The target is a Rieske 2Fe-2S domain-containing protein from Armatimonadota.

Target sequence: MPFSQTEIALKSVNLGSIQQIPPGEGREFAVDGELIAIFHSRNGKTYATQALCPHRQAPLADGLLGGATLQCPYHAWKFDLETGRKLGDDACELDTYAVNLTAAGEIILTL

Starting antibody Fv, with heavy and light chains each numbered sequentially: VH: EVKLEESGGGLVQAGGSMKLSCVASGFTFSDYYMNWVRQSPEKGLEWVAEIRTKSYSYATHYAESVKGRFSISRDDSRSTVYLQMNNLRAEDTGIYYCTRRRGRNSYILLYWGQGTSVTVSS VL: DIVLTQSPASLAVSPGQRATISCRPSESLSPYLRRYPNWFQQKPGQPPKLLIYAGKYRLSGVPARFTGSGSGTDFSLNIHPMEEDDIAMYFCQQYYEDPWTFGGGTKLEIK

The predicted pose of the binder on its target:
């Protein structure tokens, strides 16, 4: 009999106040078997991606954030946080996740 | 529920060839990279190969110990990943697991099949 | 390749006591890069099962008696209190540099 493993069900998780992330910065969160980067952009939007750069696993939360563009801290790769796409070519794409703020400013991540 | 079912293992002579299959269900197979990891008493767990998705032109990567001898491939219409093993050596003996990452780009191997046994006799 | 040296190779622990399993990478894993190993449990006749990811985070459903810790070149998995259900092989795994590598394993038994 093959082993079967229940896929972790899609769920929404409250990560706390957006104020824990200064504007223009990102922070890493551990959520049920995944590491997630949350970005608080000065453009007024919040973004959620995989935590580690697909090249050499640099921590994306430590990258340089400008609007919806994220630069990986190690190798100058740039990503569009709206789409997850690498800028300049299509060598890779980040996983992105639905993220919203409540009226009280709390981060709701859907994973 | 995610299911990964390997098949195709057995006894083979050194220098021979064998092709393993892993049939997947419970997820959109074409969206995920697929991996093989093997296990032996002498070497423990070893990552063997990964194949990426169509959007990455099905790019493949191999452990140095199998490069040039093994070939990973996939058929998205059949939700199946394969491992073609050529010029087999005694050190290739082990249990071969088909694995999938937690998320598409995750570095966490969360889902594993039961494995299929490969014995290479000298 | 990063070699993960696990010790001891075999460990027998009385029920209710503490089991400690060590994992030492051949290269220092920087704490600010969040390169901490995963931990897997493997019971006889079964594939490995993820317990701890990124050094310290328990997967949903993993009992609180399993804890991971460490940094640099010294990581550990603690099981306290030890229960009969915990008899298994345990492996650490790094994914921060290619290729992914695993520790040699620790067999945990009831004393």
């Amino acid at each position: 009999m093959p082993f079967s493993q229940t896929e972790i069900a899609l769920k929404s998780v409250n990560l706390g106040s957006i104020q824990q992330i200064p504007p223009g910065e990102g922070r890493e969160f551990a959520v049920d078997g995944e590491l997630i980067a949350i970005f608080h952009s000065r453009n007024g939007k919040t973004y959620a991606t995989q935590a580690l750069c697909p090249h050499r696993q640099a921590p994306l939360a430590d990258g340089l954030l400008g609007g919806a563009t994220l630069q990986c801290p190690y190798h100058a790769w740039k990503f569009d946080l709206e789409t997850g796409r690498k800028l300049g070519d299509d060598a890779c794409e980040l996983d992105t996740y639905a993220v919203n703020l409540t009226a009280a400013g709390e981060i709701i991540l859907t994973l | 529920e995610v299911k990964l079912e390997e098949s195709g293992g057995g006894l083979v002579q050194a220098g021979g060839s064998m092709k393993l299959s892993c049939v997947a269900s419970g997820f959109t197979f074409s969206d995920y990279y697929m991996n093989w990891v093997r296990q032996s008493p002498e070497k423990g767990l070893e990552w063997v190969a990964e194949i990426r998705t169509k959007s990455y032109s099905y790019a493949t990567h191999y452990a140095e110990s199998v490069k040039g001898r093994f070939s990973i491939s996939r058929d998205d219409s059949r939700s199946t990943v394969y491992l073609q093993m050529n010029n087999l050596r005694a050190e290739d003996t082990g249990i071969y697991y088909c694995t999938r990452r937690r998320g598409r780009n995750s570095y966490i191997l969360l889902y594993w099949g039961q494995g299929t046994s490969v014995t290479v006799s000298s | 390749d990063i070699v993960l040296t696990q010790s001891p190779a075999s460990l027998a622990v009385s029920p209710g006591q503490r089991a400690t399993i060590s994992c030492r990478p051949s290269e220092s894993l920087s704490p600010y890069l969040r390169r901490y190993p995963n931990w897997f449990q493997q019971k006889p006749g079964q594939p490995p099962k993820l317990l701890i990811y990124a050094g310290k985070y328990r997967l949903s459903g993993v009992p609180a008696r399993f804890t991971g810790s460490g940094s640099g070149t010294d990581f550990s998995l603690n099981i306290h209190p030890m229960e009969e259900d915990d008899i298994a092989m345990y492996f650490c795994q790094q994914y921060y540099e290619d290729p992914w590598t695993f520790g040699g394993g620790t067999k945990l038994e009831i004393k």

All structures and binding effects here are computed estimates that no experiment has tested.

## Mutant 1

What follows from changing heavy Arg104 to Lys and heavy Ser106 to Thr? The pair is predicted to be damaging. In CDR-H3, Arg104 forms a salt bridge and backbone hydrogen bond with target Asp95, while Ser106 only grazes the target. Lys keeps the charge and Thr the hydroxyl, so shape may matter, but the mutant has no reliable binding geometry to examine.

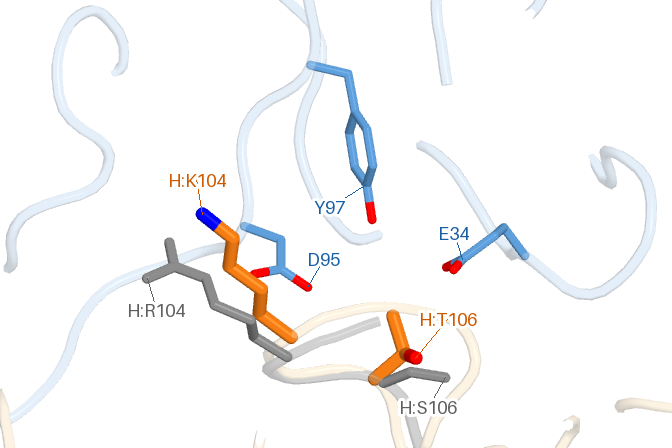
Heavy Arg104 to Lys and Ser106 to Thr near target Glu34 and Asp95, with old side chains gray, new ones orange and the target blue. The close-ups each come from a single predicted structure, whose polar contacts are dashed; the text follows the consensus of the predictions, so the two can differ.

## Mutant 2

How do heavy Arg104 to His, heavy Leu110 to Phe and light Tyr53 to Met fare? Together they are predicted to be severely damaging. Leu110 rests on target Ile8, and framework Tyr53 lies along target Ala30 to Leu35, hydrogen bonding to the backbone. The mutant cannot be placed reliably, but Met lacks the ring and hydroxyl, and mostly neutral His probably serves target Asp95 poorly.

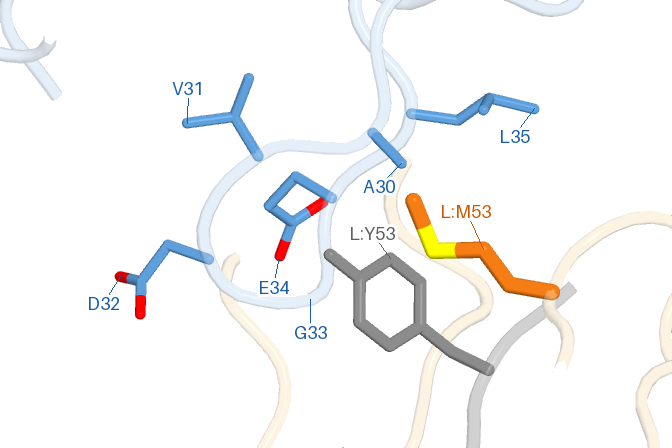
Light Tyr53 to Met beside target Ala30 through Leu35.

## Mutant 3

What about heavy Ser106 to Asn, light Arg34 to Thr and light Tyr95 to Gln? Severe damage is predicted. In CDR-L1, Arg34 forms salt bridges with target Glu28 and Asp62, which neutral Thr cannot replace. Tyr95 bonds to target Gln57 through its own backbone, making the lost charge the more obvious suspect, though no dependable model confirms this.

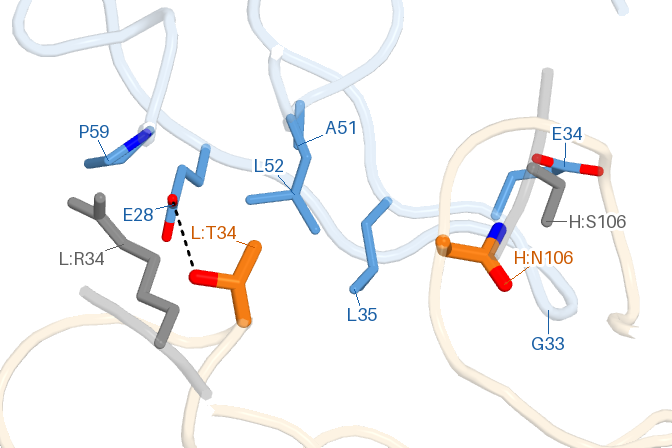
Light Arg34 to Thr and heavy Ser106 to Asn, with target Glu28, Glu34 and Leu52.

## Mutant 4

What is the effect of heavy Tyr107 to Asn, light Tyr32 to Trp and light Leu59 to Phe? This mutant is predicted to be advantageous and becomes the parent sequence. Tyr107 leans on target Leu52 and Gln57, whereas the amide of Asn107 hydrogen bonds to Gln57. Phe59 settles against target Gly33, which Leu only brushes, and Trp32 remains marginal near target Tyr74.

Heavy Arg102 also gains a salt bridge to target Asp32. These gains apparently outweigh lost backbone hydrogen bonds from heavy Arg104 and light Ser60 and lost packing of light Tyr53 on target Leu35. No single change can be credited.

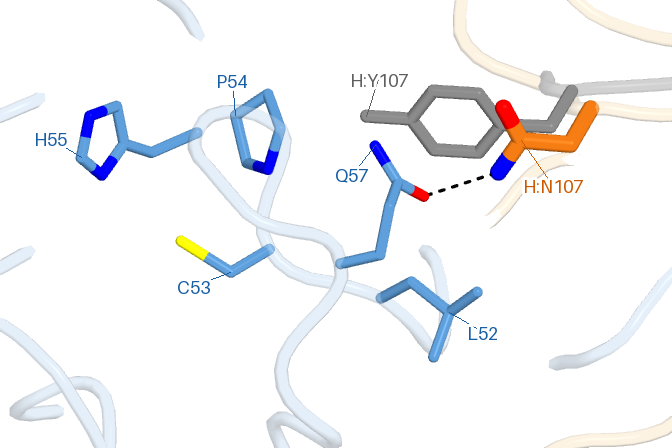
Heavy Tyr107 to Asn beside target Leu52 and Gln57.

## Mutant 5

How does the new parent sequence take heavy Gly26 to Val, heavy Arg102 to Thr and light Tyr53 to Lys? The prediction is severely damaging. Gly26 merely skirts target Glu7, but Arg102 pairs with target Asp32 and lies against Gly33 and Glu34, which Tyr53 also covers. No trustworthy complex emerges, plausibly because this acidic turn loses both a charged partner and an aromatic cover.

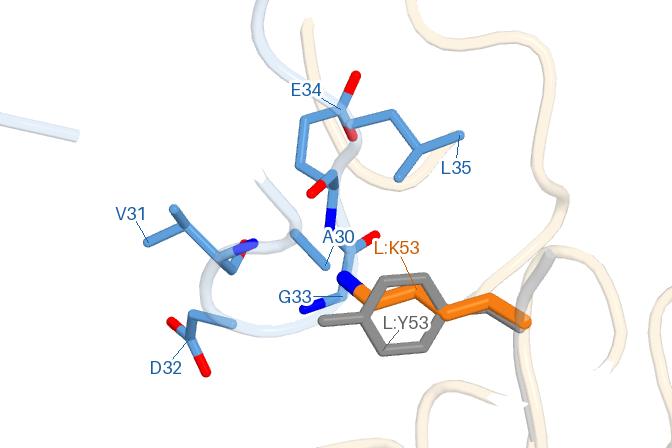
Light Tyr53 to Lys, laid onto the parent sequence's pose beside target Ala30 through Leu35.

## Mutant 6

What happens with heavy Phe27 to Trp, Arg102 to Pro and Asn105 to Met? They are predicted to be severely damaging, leaving the binding geometry uncertain. Phe27 is peripheral, but Asn105 hydrogen bonds to target Gln50, Glu93 and Asp95. Met lacks its side-chain amide, while Pro removes the charge facing target Asp32 and may distort CDR-H3.

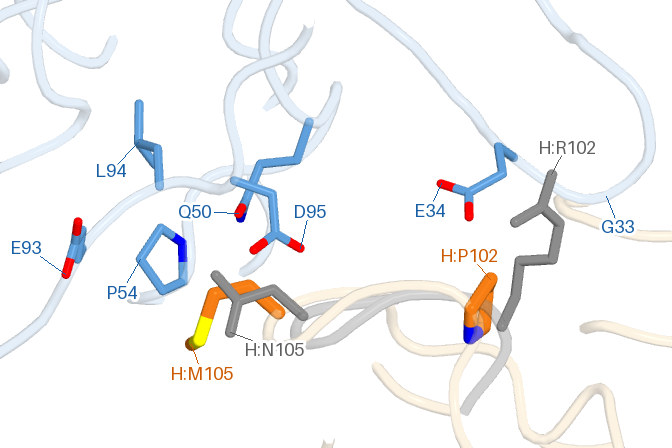
Heavy Asn105 to Met and Arg102 to Pro, with target Glu34, Gln50, Glu93 and Asp95.

## Mutant 7

What comes of heavy Ser106 to Pro with light Ser60 to Asp? The combination is predicted to be severely damaging. In the parent sequence, Ser106 hydrogen bonds to target Glu34, and Ser60 to target Asp32. Pro cannot donate a hydrogen bond, and Asp would set one negative charge against another. Either could explain why no convincing complex forms.

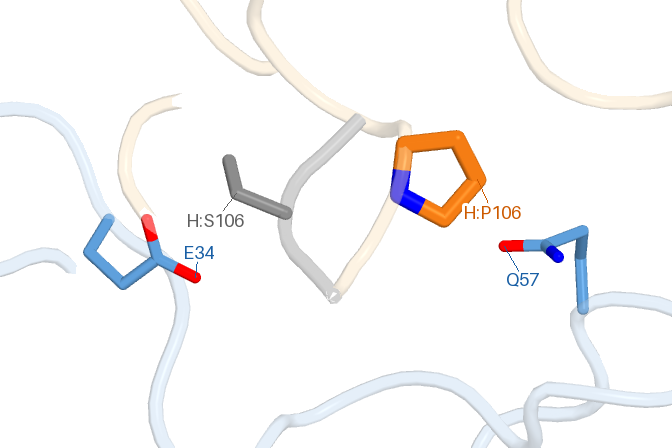
Heavy Ser106 to Pro, laid onto the parent sequence's pose near target Glu34 and Gln57.

## Mutant 8

How do light Tyr53 to Phe and Ala54 to Leu compare? They are predicted to be damaging. Phe keeps the packing on target Ala30, Gly33 and Glu34 but, lacking a hydroxyl, loses the bond to the Gly33 backbone. Leu54 contacts target Leu35 as Ala does, while light Tyr57 loses that contact, perhaps through crowding. Small gains elsewhere evidently do not compensate.

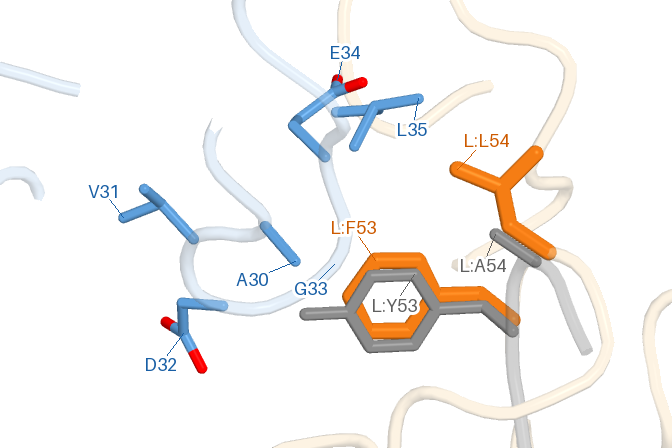
Light Tyr53 to Phe and Ala54 to Leu along target Ala30 through Leu35.

## Mutant 9

And light Tyr53 to His with light Glu97 to Asp? This pair is also predicted to be damaging. His preserves both the packing and the bond to target Gly33, but the shorter Asp97 loses the salt bridge that Glu makes with target Arg56. Light Tyr57 and Ser60 also let go of target Leu35 and Asp32, although light Tyr96 gains target Leu52. The cost may therefore lie outside position 53.

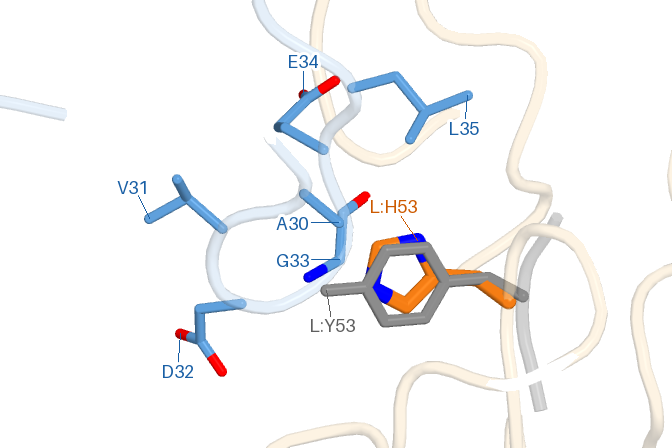
Light Tyr53 to His beside target Ala30 through Leu35.

## Mutant 10

What results from heavy Tyr111 to Trp and light Tyr57 to Arg? The mutant is predicted to be severely damaging and has no credible placement. Tyr111 packs against and hydrogen bonds to target Glu7, an arrangement bulkier Trp may not reproduce. Tyr57, in CDR-L2, covers target Ala30 and Leu35, a nonpolar patch probably ill suited to Arg.

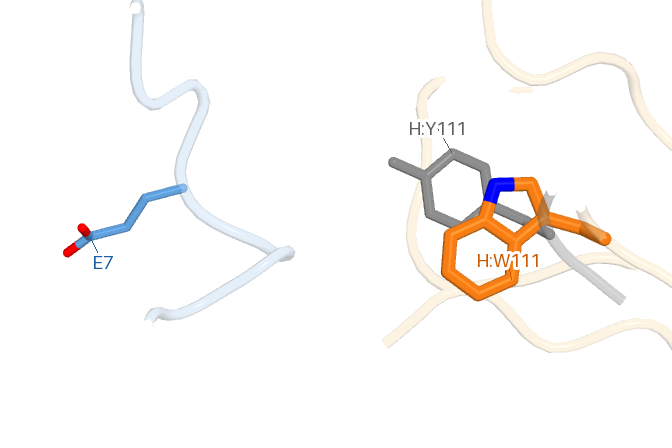
Heavy Tyr111 to Trp beside target Glu7.

## Mutant 11

What do heavy Tyr32 to Asn and light Pro37 to Leu do? They are predicted to be advantageous, and both enter the parent sequence. Heavy Tyr32 only skims target Glu7, and neither new residue holds a lasting target contact. Instead, light Trp32 gains packing on target Ala58 and Pro59, and light Tyr36 on target Leu52. Replacing proline may let CDR-L1 settle closer, though the two changes are not tested separately.

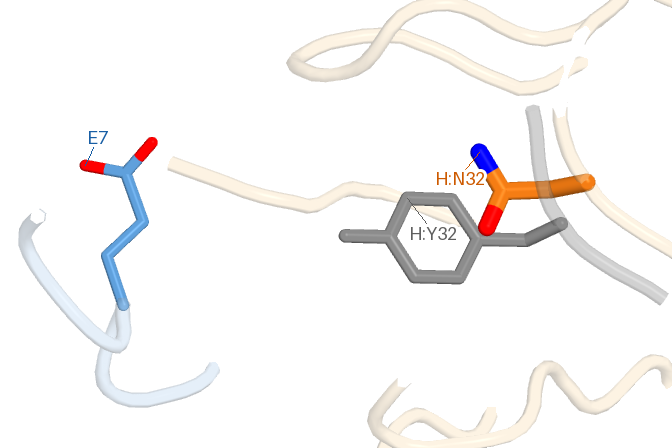
Heavy Tyr32 to Asn near target Glu7.

## Mutant 12

Where do heavy Gly26 to Asp and light Tyr36 to Gln lead? Both together are predicted to be severely damaging. Tyr36 lies against target Leu52 and Gln57 and hydrogen bonds to the Gln57 backbone, whereas Gln36 hardly reaches either. Asp26 makes no stable contact. Losing the aromatic ring is a likely cause, though losing glycine's flexibility could contribute.

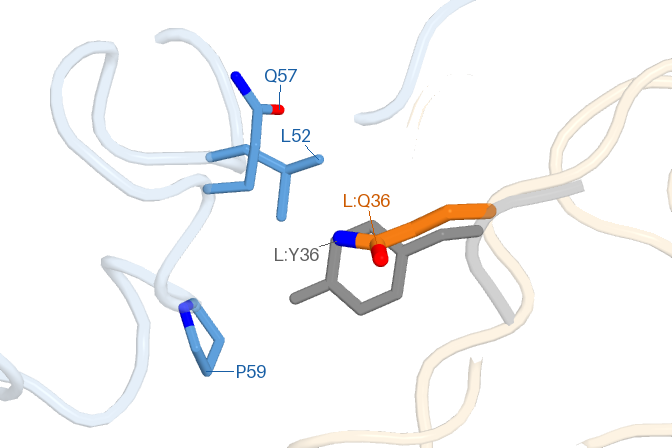
Light Tyr36 to Gln near target Leu52, Gln57 and Pro59.

## Mutant 13

How do heavy Tyr56 to Asn, heavy Arg104 to Ala and light Tyr53 to Arg perform? They are predicted to be severely damaging, with no well-defined complex. Tyr56 bonds to the backbone of target Glu93, and Arg104 now forms salt bridges with target Glu93 and Asp95. The shorter replacements probably give up this acidic loop, while Arg53 removes the ring over target Gly33.

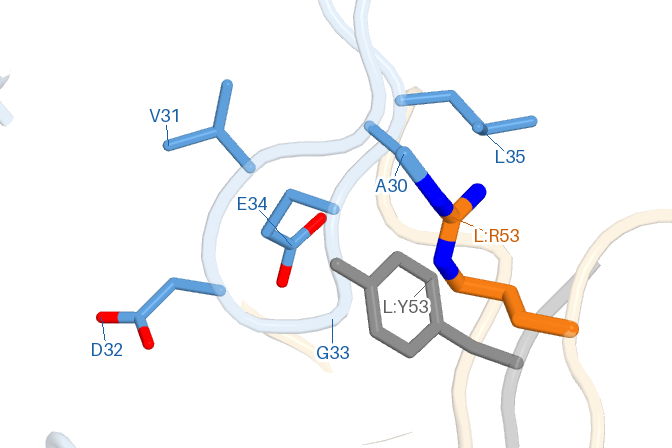
Light Tyr53 to Arg beside target Ala30 through Leu35.

## Mutant 14

What about heavy Arg104 to Lys, Asn105 to Ile and Leu110 to Trp? The set is predicted to be severely damaging. Lys keeps the salt bridge to target Glu93 but not Asp95. Ile packs against target Gln50 and Pro54 but loses the hydrogen bonds to Gln50 and Glu93. Trp adds target Gly33 to the Ile8 contact, while light Ser60 loses target Asp32. Extra packing seems a poor substitute for these polar bonds.

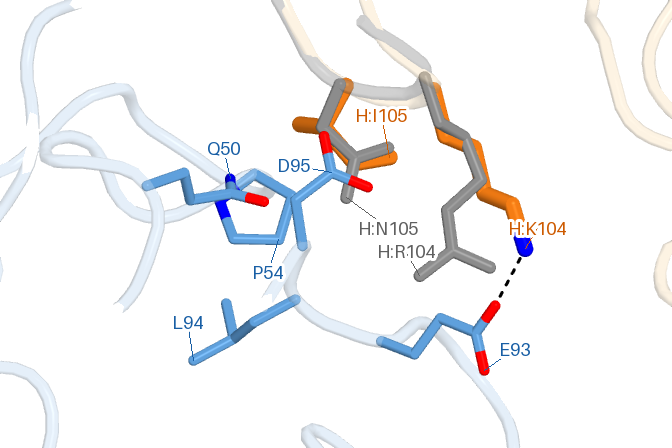
Heavy Asn105 to Ile and Arg104 to Lys, with target Gln50, Glu93 and Asp95.

## What the predictions favor

Mutant 11 is the best design overall. It carries heavy Asn32 and Asn107 with light Trp32, Leu37 and Phe59, and is predicted to be strongly advantageous over the start, with a moderately confident interface.

Final sequence: VH: EVKLEESGGGLVQAGGSMKLSCVASGFTFSDNYMNWVRQSPEKGLEWVAEIRTKSYSYATHYAESVKGRFSISRDDSRSTVYLQMNNLRAEDTGIYYCTRRRGRNSNILLYWGQGTSVTVSS VL: DIVLTQSPASLAVSPGQRATISCRPSESLSPWLRRYLNWFQQKPGQPPKLLIYAGKYRFSGVPARFTGSGSGTDFSLNIHPMEEDDIAMYFCQQYYEDPWTFGGGTKLEIK

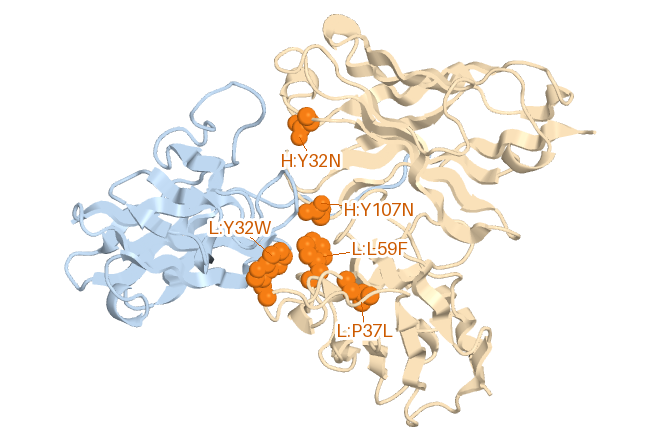
The final complex, with the target pale blue, the binder pale orange and changed side chains as orange spheres.

The predictions favor arginines facing the target's acidic patches: heavy 102 at Asp32 and Glu34, heavy 104 at Glu93 and Asp95, and light 34 at Glu28 and Asp62. Small polar side chains suit heavy 105 at target Gln50, heavy 107 at target Gln57 and light 60 at target Asp32.

Aromatic rings are favored at light 53, 57 and 59, over the target's Ala30 to Leu35 stretch, and at light 32 and 36, around target Leu52, Gln57 and Pro59. Tyr at light 53 supplies both packing and a hydrogen bond.

Because the changes come in groups, the cautions are inferences: avoid shortening the arginines, making heavy 105 nonpolar, introducing proline into CDR-H3, placing an acid opposite target Asp32, or trading the contacting tyrosines for flexible side chains.